# Mutating a minibinder against a winged helix-turn-helix regulator

The target was a winged helix-turn-helix transcriptional regulator from *Phenylobacterium* sp.

Target sequence: MPGKTPLRSTCPINALVEAIGDPWSLLILRDVVLRRRFRYSDFQRSDEGIATNILAERLKRLVRDGFLERRPDPRDRRSSLFLPTDRTLDLIPLLFAAMAWSARHEPAAEIPAGVLEAYRADPLGTAARLVSDIRQIREGLPA

Starting binder: PRPSKGALRLLIADQQNAQEDARSQIRKVRKNPEAFGSEEAAQQIIRSLREQLAIAQEEERRLRERLAAQ

Predicted complex (target, then binder):
Amino acid sequence: MPGKTPLRSTCPINALVEAIGDPWSLLILRDVVLRRRFRYSDFQRSDEGIATNILAERLKRLVRDGFLERRPDPRDRRSSLFLPTDRTLDLIPLLFAAMAWSARHEPAAEIPAGVLEAYRADPLGTAARLVSDIRQIREGLPA
Amino acid sequence: PRPSKGALRLLIADQQNAQEDARSQIRKVRKNPEAFGSEEAAQQIIRSLREQLAIAQEEERRLRERLAAQ
Repeated sequence: MPGKTPLRSTCPINALVEAIGDPWSLLILRDVVLRRRFRYSDFQRSDEGIATNILAERLKRLVRDGFLERRPDPRDRRSSLFLPTDRTLDLIPLLFAAMAWSARHEPAAEIPAGVLEAYRADPLGTAARLVSDIRQIREGLPA
Repeated sequence: PRPSKGALRLLIADQQNAQEDARSQIRKVRKNPEAFGSEEAAQQIIRSLREQLAIAQEEERRLRERLAAQ
């Protein structure tokens, strides 16, 4: 992939850390996958409060590294949608594992009602529905 | 031209996004009403947000009917 920096080690956990282990990348990926947020302005509204310059840089990096695909916004052609690629959709189990860890270990975390339970009851089905919904959006939009 | 199933799903996602934003804002106002002026001002904000939520829910319902008809 163009622009790829060599890994600090070949550990597969380190490879993921180097790809999305900063404080913002996984939150953006959470937004595109679980919250159906695809627009720059959507990411700016997230409660974590990402600064404009950091958001712009992270979106550029996530597109470069194949996690997001930039498409024209049919609502406003001067703007872009940032849609998750299959590389990002493969992270769905990780997102729910992070949620489950927080539900067990972080009292301040507010777990959305029913979301974790629905995933636990049918992990493959939940993932397949999220994947199907996103792929249909991508396939129905102009390049 | 008639929107594709993908375009309809994007519109549905937009309404779901709007619903979640409204719910999140309602929770924030309820946790700290004095940050929004007074308890009366906070309740007025919550009433407005509930109206926005209801509008987005109805629009999602209509969009899903259009999707099912294709």

Every structure and outcome here was predicted by computation, and none was measured.

## 1. L10E/K28N

L10E/K28N was disfavored by the calculation, which could not place the variant reliably. In the starting binder's first helix, Leu10 had rested against target Phe38, Pro74, Leu81 and Leu141, and Lys28 had paired with target Asp47. Putting a charge on that hydrophobic patch was probably costly, though the mutations were not separated.

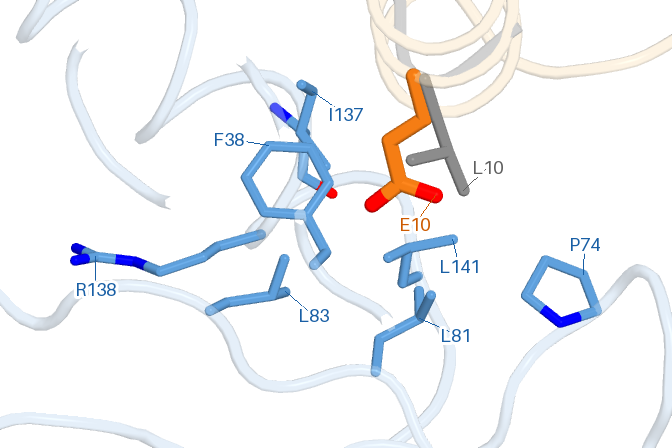
L10E overlaid on the earlier pose near target Phe38, Pro74, Leu81 and Leu141, with the old side chain gray, the new one orange and target residues blue. In every panel, a dashed line is a polar contact in that particular model; the text follows the consensus of the predictions, so the two can differ.

## 2. R9E/N17R/D21Y/K28N

The calculation disfavored R9E/N17R/D21Y/K28N, again finding no dependable binding mode. The binder gave up Arg9, which had paired with target Asp133; Asn17, hydrogen-bonded to target Arg37 and Asp42; Asp21, paired with target Arg37 and Arg45; and Lys28. Glu9 and Arg17 may each have faced like charges.

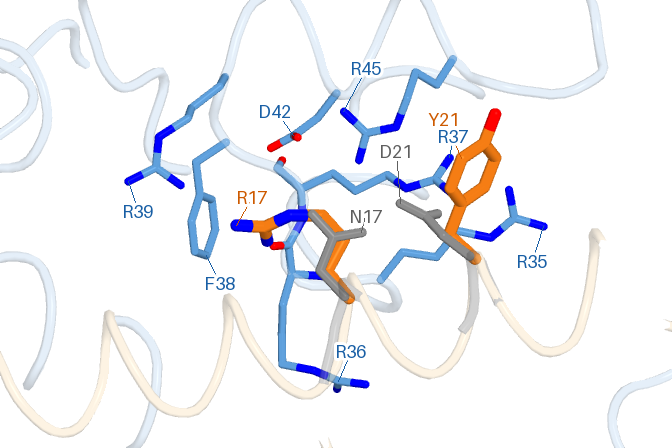
N17R and D21Y overlaid on the earlier pose near target Arg37, Asp42 and Arg45.

## 3. Q16E/S24R

Q16E/S24R was favored and became the best design so far. At binder position 16, a hydrogen bond to target Arg36 became a salt bridge. Arg24 paired with target Asp47, which serine had only grazed, and binder Asn17 gained hydrogen bonds to the backbone of target Arg35 and Arg36. Better charge matching plausibly outweighed the loss of the binder's Lys28 and Lys31 salt bridges.

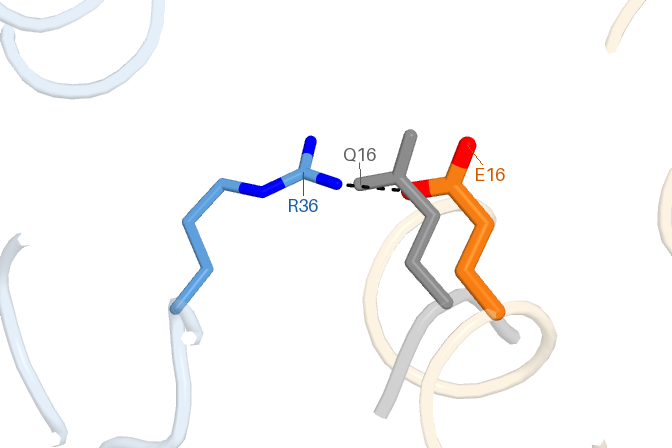
Q16E beside target Arg36.

## 4. A7Y

The calculation favored A7Y, and it was carried forward. Near the start of the binder's helix, Ala7 had scarcely reached target Gly140 and Leu141. Tyrosine lay against target Pro74, and although binder Leu10 lost touch with target Leu141, the ring likely covered surface that a methyl group could not.

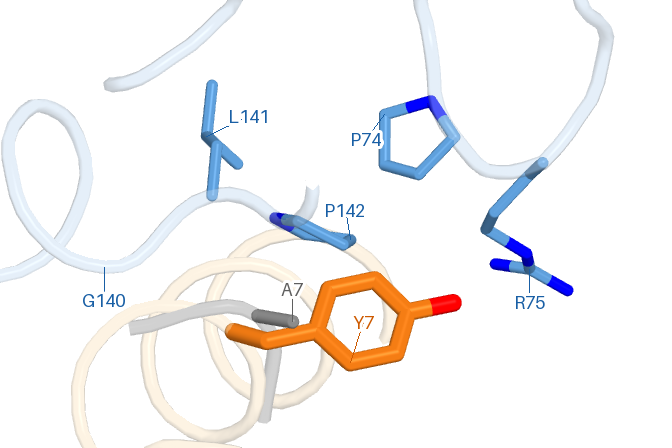
A7Y among target Pro74, Gly140 and Leu141.

## 5. R9K

R9K was favored and joined the best design so far. Like arginine, the binder's lysine formed a salt bridge with target Asp133, hydrogen-bonded to Gln136 and leaned on Ile137. It merely stopped packing against Gln136, so the contacts did not explain the gain.

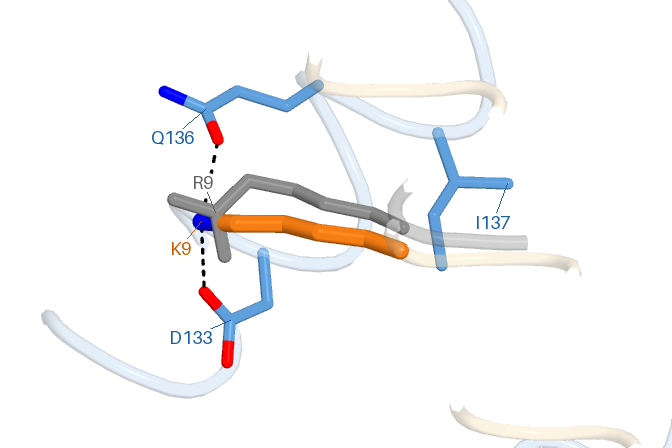
R9K beside target Asp133, Gln136 and Ile137.

## 6. P1S/L10F/Q15E/Q25L

The calculation favored P1S/L10F/Q15E/Q25L, and all were kept. Binder Leu10 had by now been touching only target Phe38 and Ile137; phenylalanine also reached Pro74, Arg75, Leu81 and Leu141. Binder Glu15 brushed target Arg75, while positions 1 and 25 stayed clear of the interface. Fuller coverage of the hydrophobic patch was a plausible explanation, but L10F was never tried alone.

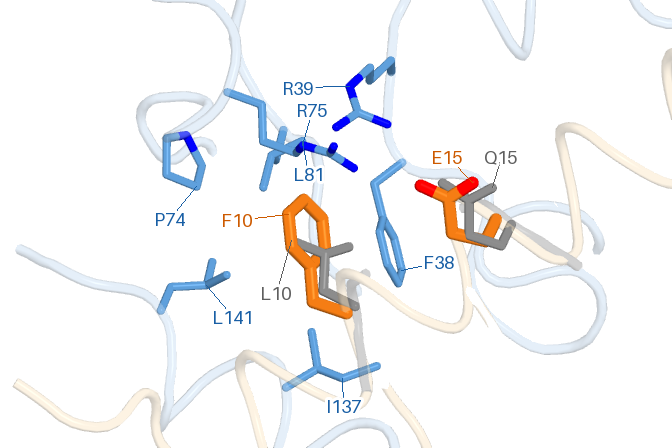
L10F and Q15E near target Phe38, Pro74, Arg75, Leu81, Ile137 and Leu141.

## 7. F10L/L11S

F10L/L11S was strongly disfavored. Back to leucine, binder position 10 no longer reached target Arg75, Leu81 or Leu141, and Ser11 lost the contact Leu11 had made with Arg75. Binder Tyr7 also came away from target Leu141 and Pro142. Shrinking both side chains apparently loosened the whole cluster.

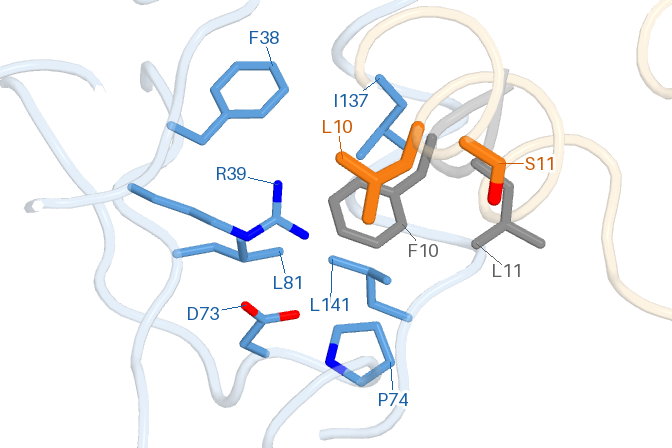
F10L and L11S near target Phe38, Pro74, Leu81 and Leu141.

## 8. A13Y

A13Y left the prediction essentially unchanged and was not kept. Binder Ala13 had sat against target Arg36; tyrosine did too, adding contact with Ile137 and a hydrogen bond to Asp133. However, binder Glu16 lost its salt bridge to Arg36, so gains and losses may have cancelled.

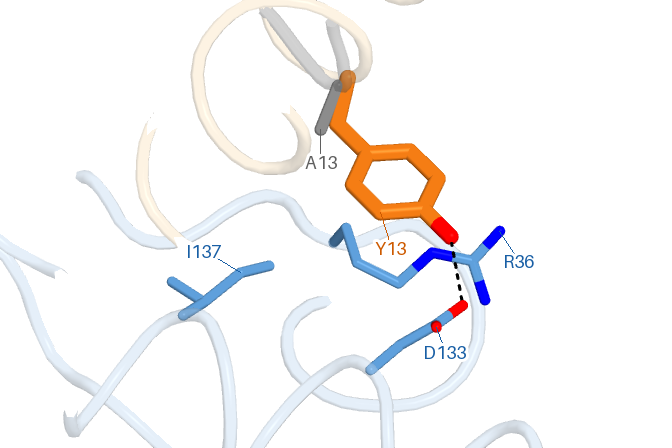
A13Y among target Arg36, Asp133 and Ile137.

## 9. Y7R

The calculation disfavored Y7R. Binder Tyr7 had spanned target Pro74, Leu141 and Pro142, whereas arginine held only Pro74. Binder Ser4 also lost its hydrogen bond, and Phe10 and Leu11 parted from target Arg75. A flexible, charged side chain seemed a poor substitute for a ring on this nonpolar surface.

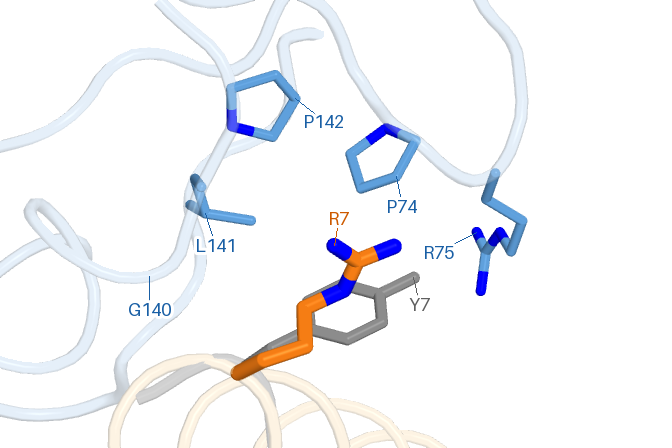
Y7R near target Pro74, Leu141 and Pro142.

## 10. S4D

S4D was disfavored. From the loop before the binder's first helix, Ser4 had hydrogen-bonded to the backbone of target Gly140. Aspartate made no lasting contact, perhaps because it cannot donate a hydrogen bond as a hydroxyl can, and binder Tyr7 slipped off target Pro142.

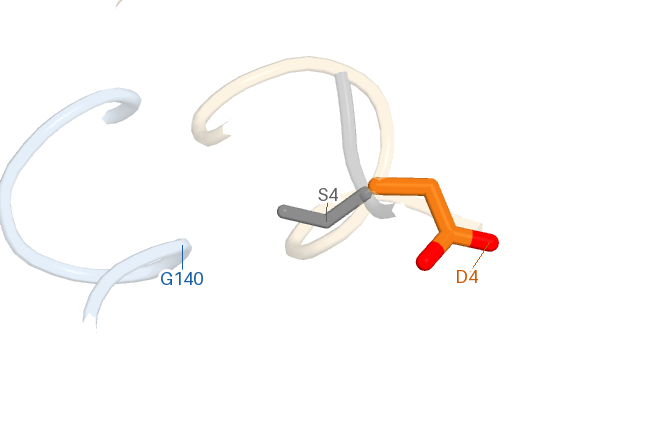
S4D beside target Gly140.

## 11. E15P

The calculation disfavored E15P. Binder Glu15 had only skimmed target Arg75, so little was lost directly, and new polar contacts appeared elsewhere. But proline in mid-helix lacks the backbone NH that the helix needs, and distortion might explain why binder Ser4 let go of target Gly140.

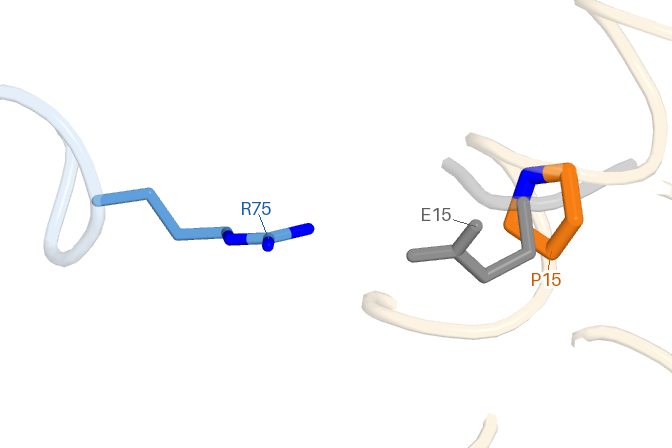
E15P near target Arg75.

## 12. G6V/E16L

G6V/E16L was heavily disfavored, with no trustworthy complex predicted. Binder Gly6 had lain just at the edge of contact with target Gln136, Ile137 and Gly140, where a branched valine may not fit. Leucine at binder position 16 could not continue the salt bridge to target Arg36. Either mutation could have been responsible.

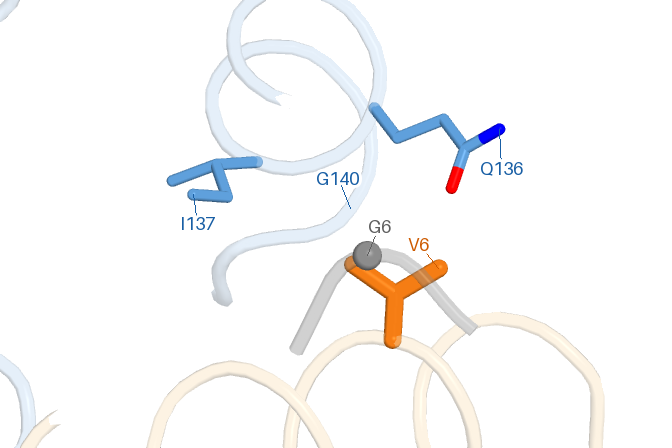
G6V near target Gln136, Ile137 and Gly140.

## 13. Y7L/A13K/E16Q/D21E

The calculation strongly disfavored Y7L/A13K/E16Q/D21E and left its placement uncertain. The binder lost the Tyr7 ring and the charge that paired Glu16 with target Arg36, while Lys13 probably brought a positive charge near that same arginine. Asp21, partner of target Arg37, was lengthened too. No single cause could be picked out.

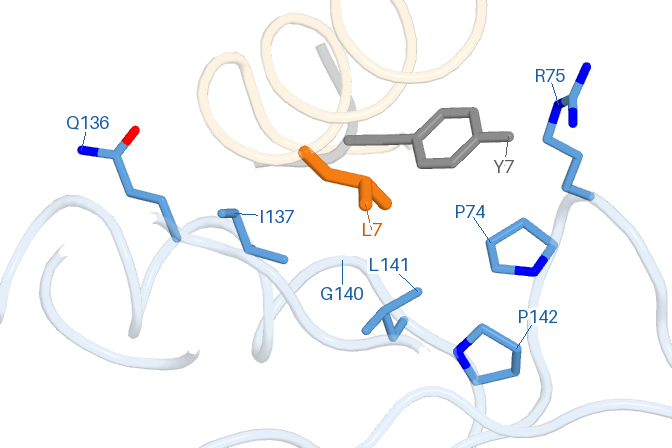
Y7L near target Pro74, Leu141 and Pro142.

## 14. Y7F/F10W

Y7F/F10W was disfavored by a wide margin, and the binder shifted on the target. Its Phe7 left target Pro74 and Pro142 for Ile137 and Gly140. Trp10 hydrogen-bonded to the backbone of target Arg36 but gave up Pro74, Arg75 and Leu141. Despite some new contacts, binder Ser4 and Lys9 lost their polar anchors. The indole may have been too bulky, though the missing tyrosine hydroxyl could also have mattered.

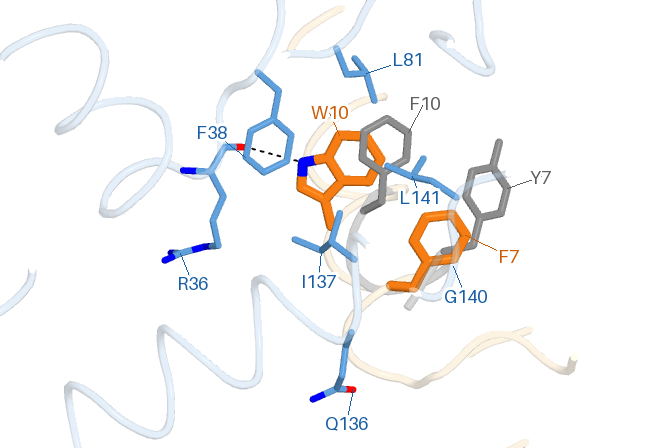
Y7F and F10W among target Arg36, Phe38, Leu81, Ile137, Gly140 and Leu141.

## 15. R24D

R24D was neither favored nor disfavored, and Arg24 stayed. Reversing the charge removed the binder's salt bridge to target Asp47, while binder Glu20 gained one with target Arg37. Either the new pair compensated, or the old one had contributed little.

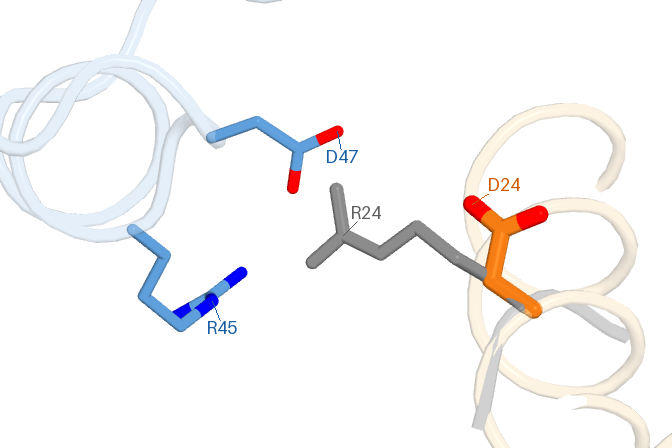
R24D near target Arg45 and Asp47.

## 16. D14E

The calculation disfavored D14E. Aspartate and glutamate at binder position 14 both formed salt bridges with target Arg39 and Arg75, so the contacts offered no explanation. The shorter side chain may simply have held its charge in place more easily.

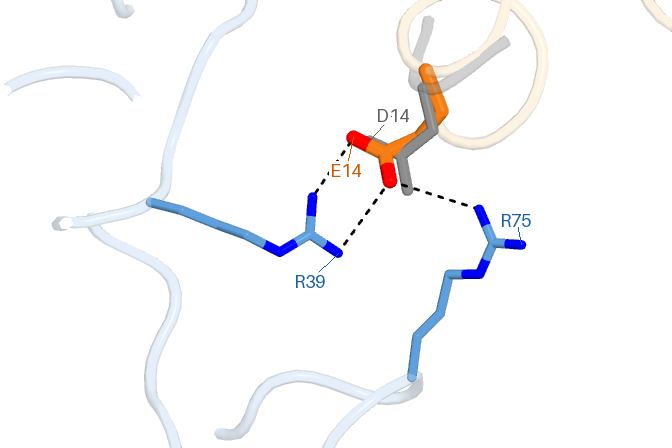
D14E beside target Arg39 and Arg75.

## What the predictions favored

The best design overall came from trial 6 and carried P1S/A7Y/R9K/L10F/Q15E/Q16E/S24R/Q25L. The calculation strongly favored it over the start and modelled its interface with confidence.

Final binder: SRPSKGYLKFLIADEENAQEDARRLIRKVRKNPEAFGSEEAAQQIIRSLREQLAIAQEEERRLRERLAAQ

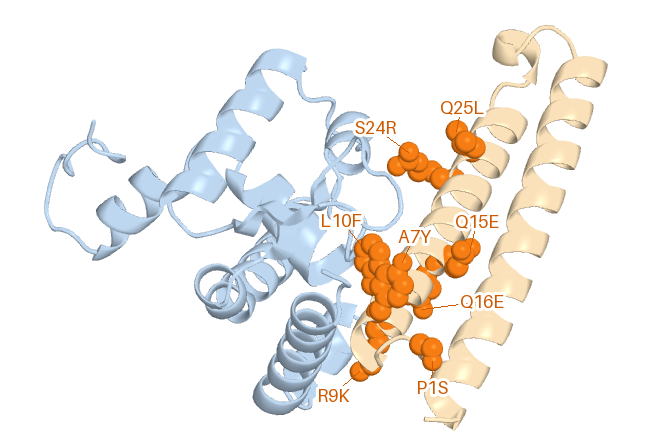
The final complex, with the target pale blue, the binder pale orange and side chains that differ from the start as orange spheres.

The binder's first helix carried most of the predicted interface. The calculation favored a hydrophobic cluster of Tyr7, Phe10 and Leu11, covering target Phe38, Pro74, Arg75, Leu81, Ile137, Leu141 and Pro142. At one edge, it preferred binder Ser4 against the target's Gly140 backbone and binder Lys9 against target Asp133.

Further along, the favored design met the target's arginines with acidic and polar groups: binder Asp14 for Arg39 and Arg75, Glu16 for Arg36, and Asn17 and Asp21 for Arg37. Binder positions 13 and 24 each tolerated a very different side chain.

The predictions argued against Arg7, Asp4, Glu14 and a mid-helix proline in the binder. With less certainty, because those mutations came in combinations, they also discouraged enlarging Gly6, neutralizing Glu16, or replacing Phe10 with something smaller, larger or charged.